The nanobody covered a protruding-sequence segment of loop and its flanking strands, along with parts of neighbouring loops, on a DUF2914 domain-containing protein from Fodinibius. All structures and binding outcomes described here came from computer prediction, not from measurement.

Target sequence: MNIYKVSLLALFLFISGIAHAQNLEVEDIKLATAVEKHEAIGIDTTFTADVGTIYCYTIIKDATDSTQINHAWYYDGEEKARIPLTIAPSSRWRTWSSKSILPTWTGDWRVEVEDSKGNVIAEQSFTIHN

Starting nanobody: QVQLVESGGGLVQSGDSLRLSCTASGRISDFYIVGWYRQAPGKRRELVADIDDDGEPYYADSVKGRFTISRDNTKDTVYLQMNSLKPEDTAVYYCNAVGESGPYVYWGKGTQVTVSS

Computed backbone of the complex, before any changes:
């Protein structure tokens, strides 16, 4: 077998007792106008330009170890924020980020959920209009 | 810093019941999620059951209908009632508590449960 696999095996054996790869599952992703007591409030995919702040609310299933995800916020394809969120061991972990919205940022938005390896594991689009 | 102390483990026979307790040195009501994990020799630690601050329980498929988790905030204690125990339930059982901010994650030292055939 090739040299690449031998090198990865040696590195993997060094950290194999600590570095269990989790394949995270996103149970739910929502956009909301508030989050109170772990619940998303004002859930929608369309908002007016005077909304002020939008929350991205995510539920992660069956995390067996602490890990990290990112919420990457895009406006018209341009990244506006990248927010790291720690996931604790749990059957269901509720977590969220928020973004302040300038009144001139009407149009198409998207939030991507990325795992610790940078894979997109969920996404949700929304629109802001006058 | 919060300490979690498990008790109630032991050696029992197949079909028996045990009740595990986990007492926190702080207020258990300050934790969003509390639960029980177990680890058998040579196996990965697995979630057995957890319960959130609204009292919503979750159970692994392997223990559904046999185990019951409960949370008593007045005693700062989490319980796991284990009925109809099987040899495959043999493991070290760990208490876990998670605060919503941070999040802060605490683990107990574990209690051994051994179920003989």
């Amino acid at each position: 077998m090739n040299i690449y696999k031998v090198s990865l095996l040696a590195l993997f054996l060094f950290i194999s007792g600590i570095a269990h790869a989790q394949n995270l599952e996103v149970e739910d992703i929502k956009l909301a106008t508030a989050v109170e007591k772990h619940e998303a409030i004002g859930i929608d995919t369309t908002f007016t330009a005077d909304v002020g702040t939008i929350y991205c609310y995510t539920i992660i299933k069956d995390a067996t170890d602490s890990t990290q995800i990112n919420h990457a916020w895009y406006y018209d394809g341009e990244e506006k924020a990248r927010i790291p969120l720690t996931i604790a061991p749990s059957s269901r972990w509720r977590t969220w980020s928020s973004k302040s919205i300038l009144p001139t940022w009407t149009g198409d938005w998207r939030v991507e959920v990325e795992d610790s390896k940078g894979n997109v594991i969920a996404e949700q689009s929304f629109t802001i209009h006058n | 810093q919060v300490q979690l102390v498990e008790s109630g483990g032991g050696l029992v026979q197949s079909g028996d019941s045990l009740r595990l307790s986990c007492t926190a040195s702080g207020r258990i009501s300050d934790f969003y999620i509390v639960g029980w994990y177990r680890q058998a020799p040579g196996k990965r630690r697995e979630l057995v059951a957890d319960i959130d601050d609204d009292g919503e329980p979750y159970y692994a498929d392997s223990v559904k209908g046999r185990f019951t988790i409960s949370r008593d905030n007045t005693k700062d204690t989490v319980y796991l009632q284990m009925n109809s125990l099987k040899p495959e339930d043999t493991a070290v059982y760990y208490c876990n508590a998670v605060g919503e901010s941070g999040p802060y994650v605490y683990w107990g030292k574990g209690t051994q449960v051994t179920v003989s055939s």

Residues are numbered sequentially along each chain, without an antibody numbering scheme. The starting design lay across target residues Thr86 to Arg94 and also reached target His38 and Asp65. Every mutation was in the nanobody, and each mutant was built on and compared with the best design so far, called the working design.

Asp50→Ser shortened a CDR2 residue that hydrogen-bonded to both the backbone and the side chain of target Ser91. Predicted affinity fell sharply, and no reliable binding mode emerged. Serine probably lacked the reach and the paired oxygens that let the carboxylate hold this loop.

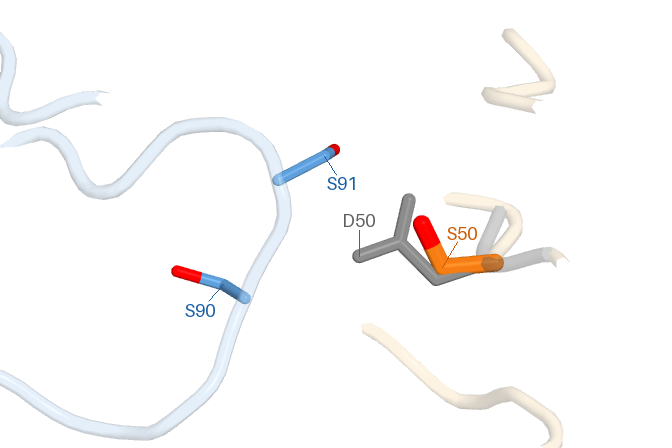
Asp50→Ser, overlaid on the earlier pose beside target Ser90 and Ser91, with the old side chain gray, the new one orange and target residues blue. Throughout, dashed lines are the polar contacts of just the one model drawn; a bond that most other predictions lack is treated as absent in the text.

Tyr32→Phe removed the hydroxyl from a CDR1 ring that lay against target His38 and Trp93 and hydrogen-bonded to target Arg94. Predicted affinity fell. Phenylalanine kept only the Trp93 contact, suggesting that the hydroxyl both bonded to the target and positioned the ring.

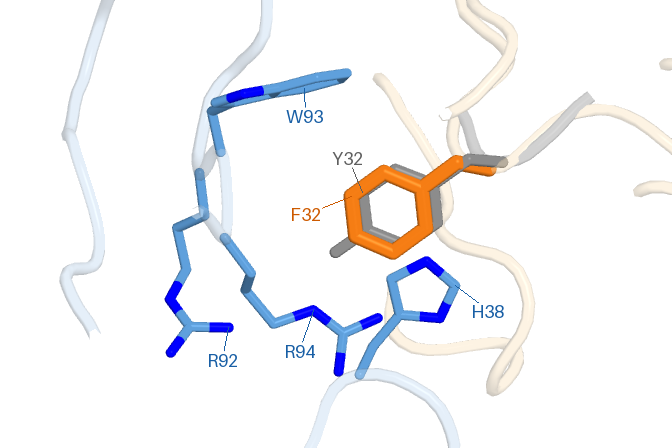
Tyr32→Phe with target His38, Arg92, Trp93 and Arg94.

The next mutant combined Tyr58→Trp in CDR2 with Asn96→Arg and Pro103→Ile in CDR3. Tyr58 had rested on target Ser91, Asn96 had grazed target Pro89, and Pro103 had covered target Thr86, Ala88 and Trp93. A large fall in predicted affinity followed, with no dependable pose. Added bulk may have crowded the interface, but no single mutation could be blamed.

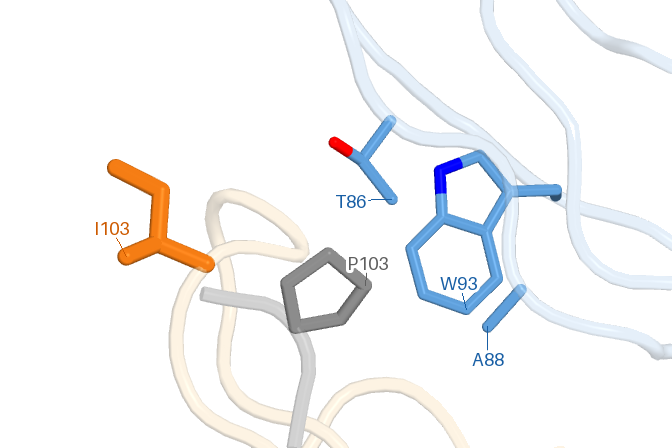
Pro103→Ile with target Thr86, Ala88 and Trp93.

Asp53→His changed a CDR2 residue that had no lasting contact with the target. Predicted affinity fell steeply, and the nanobody could not be placed with confidence. The contacts did not explain this, although the aspartate may have supported the shape of CDR2.

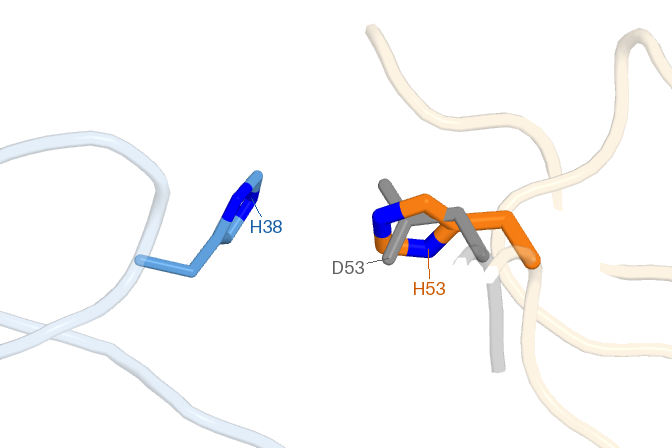
Asp53→His with target His38.

Tyr32→Gln put a flexible amide in place of the ring that met target His38, Trp93 and Arg94. The fall in predicted affinity was large. Glutamine touched all three and hydrogen-bonded to the side chain and backbone of Arg94, but the interface shifted. Nanobody Asp52 gained a salt bridge to target Arg92, while nanobody Arg45 lost its bridge to target Asp65 and nanobody Val105 left target Pro89. Together with the phenylalanine mutant, this suggested that position 32 needed both a ring and a polar tip.

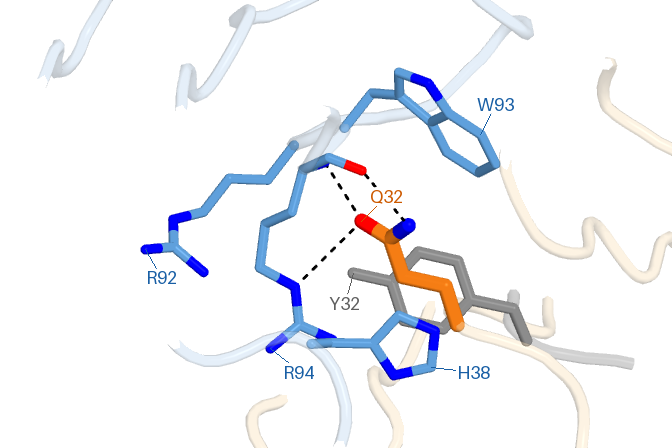
Tyr32→Gln with target His38, Arg92, Trp93 and Arg94.

Phe31→Leu altered a CDR1 residue that stood clear of the target. Predicted affinity was essentially unchanged. Leucine also made no steady contact, and the mutation was not kept.

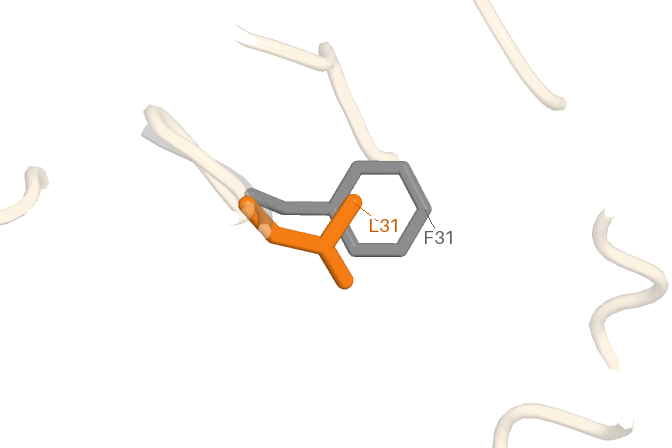
Phe31→Leu, with the old binder overlaid on the new pose and no target residue close enough to draw.

Asp53→Thr, Glu100→Gln and Pro103→Gln were made together. Asp53 had no steady partner, Glu100 in CDR3 lay against and hydrogen-bonded to target His38, and Pro103 covered target Thr86, Ala88 and Trp93. Predicted affinity fell markedly, leaving the pose uncertain. Removing two negative charges may have been costly opposite an arginine-bearing surface, though the effects could not be separated.

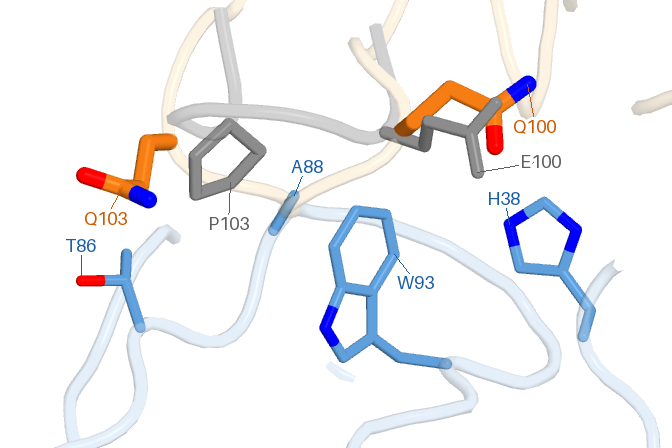
Pro103→Gln and Glu100→Gln, overlaid on the earlier pose with target His38, Thr86, Ala88 and Trp93.

Pro103→Gly removed the ring that sat on target Thr86, Ala88 and Trp93. Predicted affinity rose, and this mutant became the working design. Glycine made no steady contact and nanobody Glu100 lost its hydrogen bond to target His38, while nanobody Ile33 gained contact with target Ser90. Proline may have held the CDR3 backbone in an unfavorable shape, at a cost greater than the value of its packing.

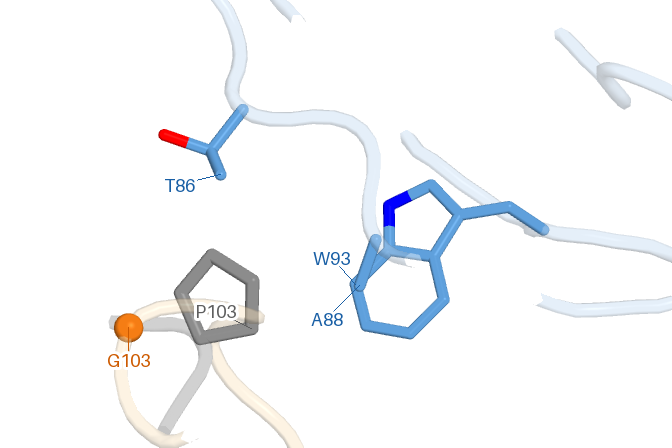
Pro103→Gly with target Thr86, Ala88 and Trp93.

Ile33→Thr, Asp50→Gly and Val98→Phe changed one residue in each CDR. On the target, Ile33 had touched Ser90 and Trp93, Asp50 had bonded to Ser91, and Val98 had touched Ala88 and Trp93. Predicted affinity fell a long way, and no convincing complex formed in the model. Given the serine mutant, losing Asp50 may have been enough, but the other mutations also disturbed the nonpolar contacts around Trp93.

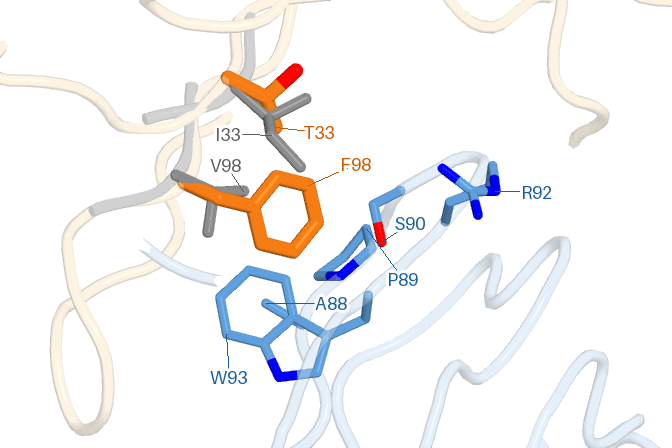
Val98→Phe and Ile33→Thr, overlaid on the earlier pose with target Ala88, Pro89, Ser90, Arg92 and Trp93.

Another mutant carried Tyr58→Phe, Gly99→Tyr and Val105→Asn. Tyr58 had rested on target Ser91, while in CDR3 Gly99 had brushed target Trp93 and Val105 had lain against target Pro89. The result was a steep fall in predicted affinity and an unresolved pose. A bulky ring at 99 or a polar amide facing Pro89 could have been responsible, but none of the mutations was tested alone.

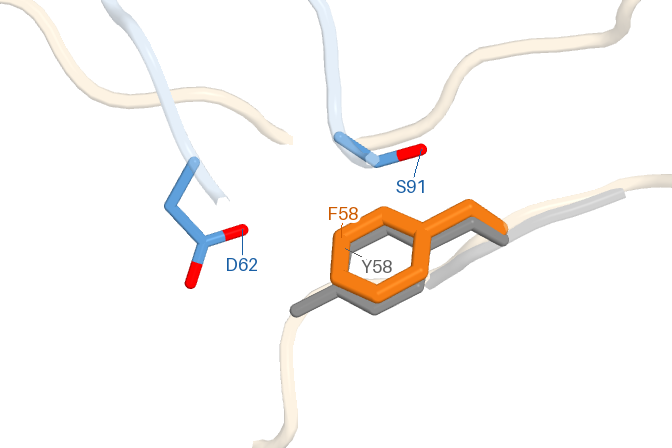
Tyr58→Phe, overlaid on the earlier pose with target Asp62 and Ser91.

Phe31→Leu, Tyr58→His and Gly99→Thr replaced, respectively, a residue off the interface, the ring on target Ser91 and the glycine skimming target Trp93. Predicted affinity fell sharply. His58 hydrogen-bonded to Ser91 and reached target Arg92, Thr99 only grazed Trp93, and Leu31 stayed clear. Nanobody Asp52 gained a salt bridge to target Arg94, and nanobody Ile33 lost target Ser90. These contacts did not account for so large a fall.

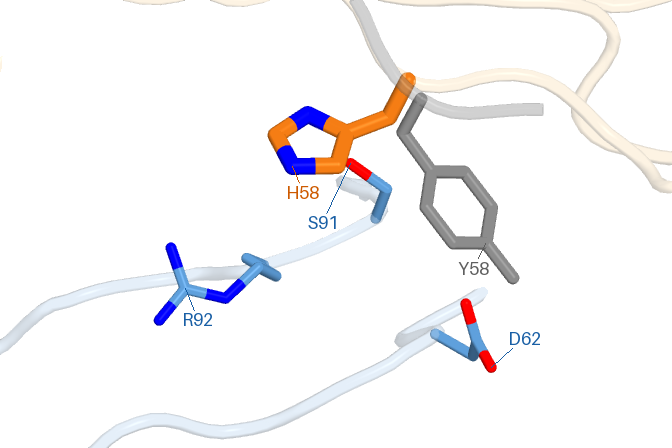
Tyr58→His with target Asp62, Ser91 and Arg92.

Tyr58→His was then combined with Pro57→Ala in CDR2 and Gly103→Leu. Of the old residues, only Tyr58 had a steady contact, with target Ser91. Predicted affinity rose, and all three mutations entered the working design. His58 again hydrogen-bonded to Ser91 and lay against it and target Arg92, while Ala57 had no partner and Leu103 brushed target Thr86. A small polar ring plausibly suited this serine-rich loop, but the same contacts had appeared in the preceding mutant, so histidine alone could not be credited.

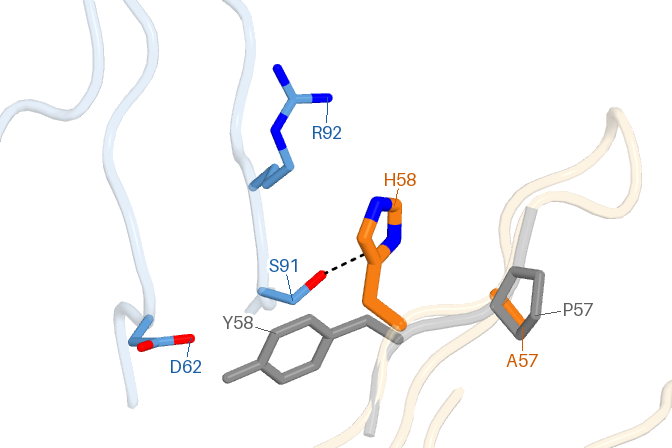
Tyr58→His and Pro57→Ala with target Asp62, Ser91 and Arg92.

Ile28→Leu exchanged isomers at a CDR1 position with no steady target contact. Predicted affinity held level. Leu28 also stayed off the target, and although nanobody Glu100 regained its hydrogen bond to target His38, the working design was unchanged.

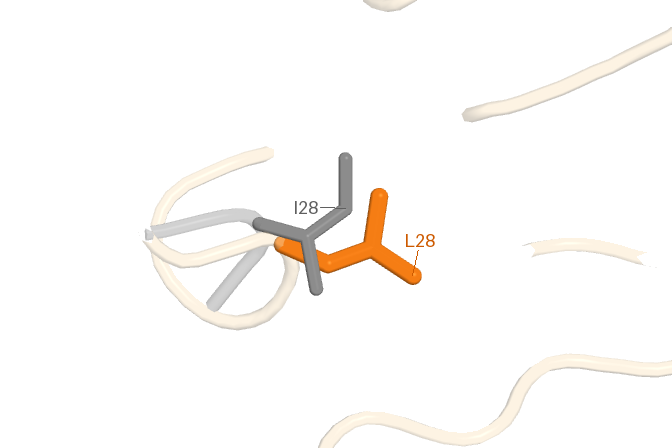
Ile28→Leu, with no target residue close enough to draw.

Leu103→Pro restored the original residue in place of a leucine that only brushed target Thr86. Predicted affinity fell. Proline again covered target Thr86, Ala88 and Trp93, and the bond from nanobody Glu100 to target His38 returned. Proline had now fared worse than both glycine and leucine despite touching more of the target, which supported the idea of an unfavorable backbone constraint.

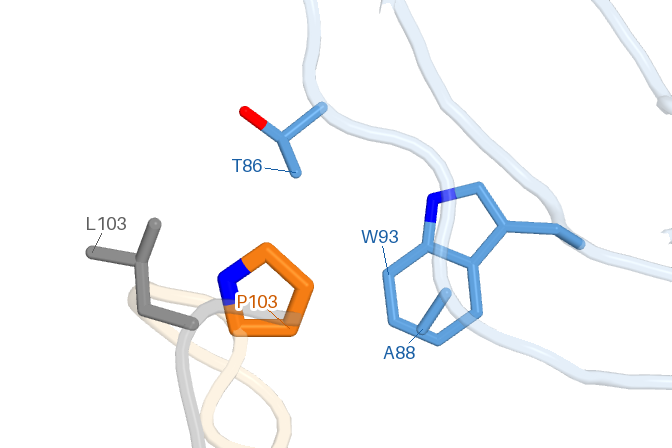
Leu103→Pro with target Thr86, Ala88 and Trp93.

Asp50→Glu added one methylene to the side chain bonded to target Ser91. Predicted affinity fell heavily. Glutamate kept both hydrogen bonds and also touched target Ser90, but nanobody His58 lost contact with target Arg92. The longer side chain probably displaced the loop, implying that length mattered here as well as charge.

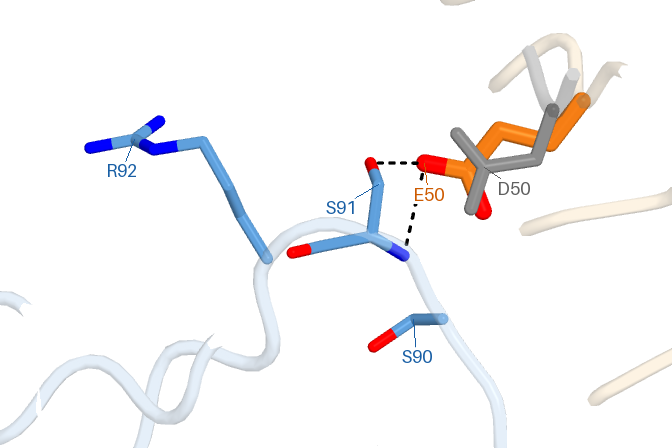
Asp50→Glu with target Ser90, Ser91 and Arg92.

Asp52→Met in CDR2 was combined with Ser101→Asn and Leu103→Arg in CDR3. Asp52 had formed a salt bridge with target Arg94, Ser101 had grazed target Thr86 and Trp93, and Leu103 had grazed Thr86. Predicted affinity stayed about the same, and the mutant was set aside. Met52 only skimmed Arg94, Asn101 kept the light contacts of serine, Arg103 had no steady partner, and nanobody Tyr32 lost its hydrogen bond to Arg94. The bonds to Arg94 thus seemed dispensable here, unless another mutation compensated for them.

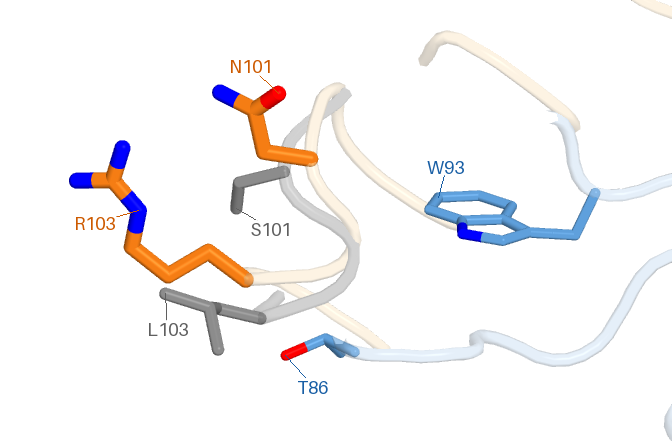
Ser101→Asn and Leu103→Arg with target Thr86 and Trp93.

Ile28→Leu, Phe31→Leu and Gly99→Thr were made together. The two CDR1 residues had stood off the target, and Gly99 had only brushed target Trp93. Predicted affinity rose, and the mutations were kept. The new side chains added no contacts, although nanobody Glu100 recovered its hydrogen bond to target His38. Each leucine had been neutral alone, so Thr99 or the combination may have steadied the loops. Leu31, His58 and Thr99 had fared far worse together in a design with Ile28, Pro57 and Gly103, suggesting that their effect depended on the surrounding residues.

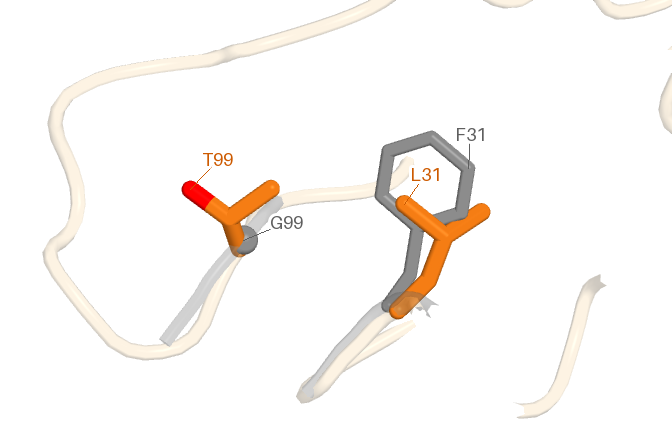
Gly99→Thr and Phe31→Leu, with no target residue close enough to draw.

This mutant was the best overall, with a confidently modelled interface and a predicted affinity far above that of the starting design. It carried Ile28→Leu, Phe31→Leu, Pro57→Ala, Tyr58→His, Gly99→Thr and Pro103→Leu.

Final nanobody: QVQLVESGGGLVQSGDSLRLSCTASGRLSDLYIVGWYRQAPGKRRELVADIDDDGEAHYADSVKGRFTISRDNTKDTVYLQMNSLKPEDTAVYYCNAVTESGLYVYWGKGTQVTVSS

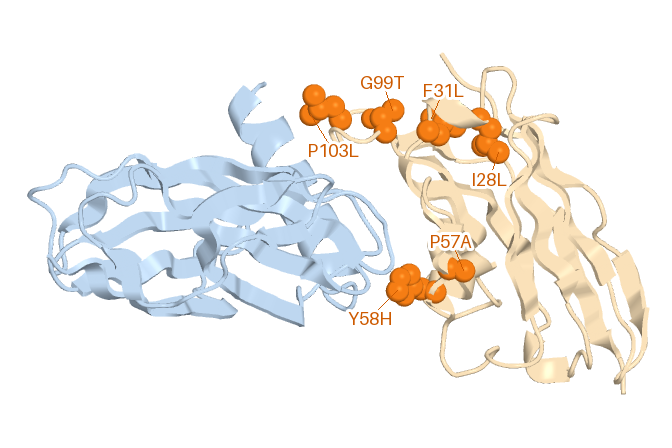
The final complex, with the target pale blue, the nanobody pale orange and side chains that differ from the start shown as orange spheres.

Overall, the predictions favored a binder that gripped the target from Ala88 to Arg94. The clearest preferences were for aspartate at 50, bonded to target Ser91, and tyrosine at 32, beside target His38, Trp93 and Arg94. Histidine at 58 fitted against target Ser91 and Arg92, although its benefit depended on context. The best design also kept nonpolar Ile33 on target Trp93, Val98 on target Ala88, and Val105 and Trp107 on target Pro89. Its framework residues Tyr37, Leu47 and Arg45 met target Ser90, Ser91 and Asp65, respectively, but none of these supporting positions was tested alone.

The predictions disfavored a shorter or longer side chain at 50, loss of the ring or hydroxyl at 32, histidine in place of Asp53, and proline at 103. They rewarded the fit of the loops, apparently including residues that hardly touched the target, more consistently than they rewarded additional contacts.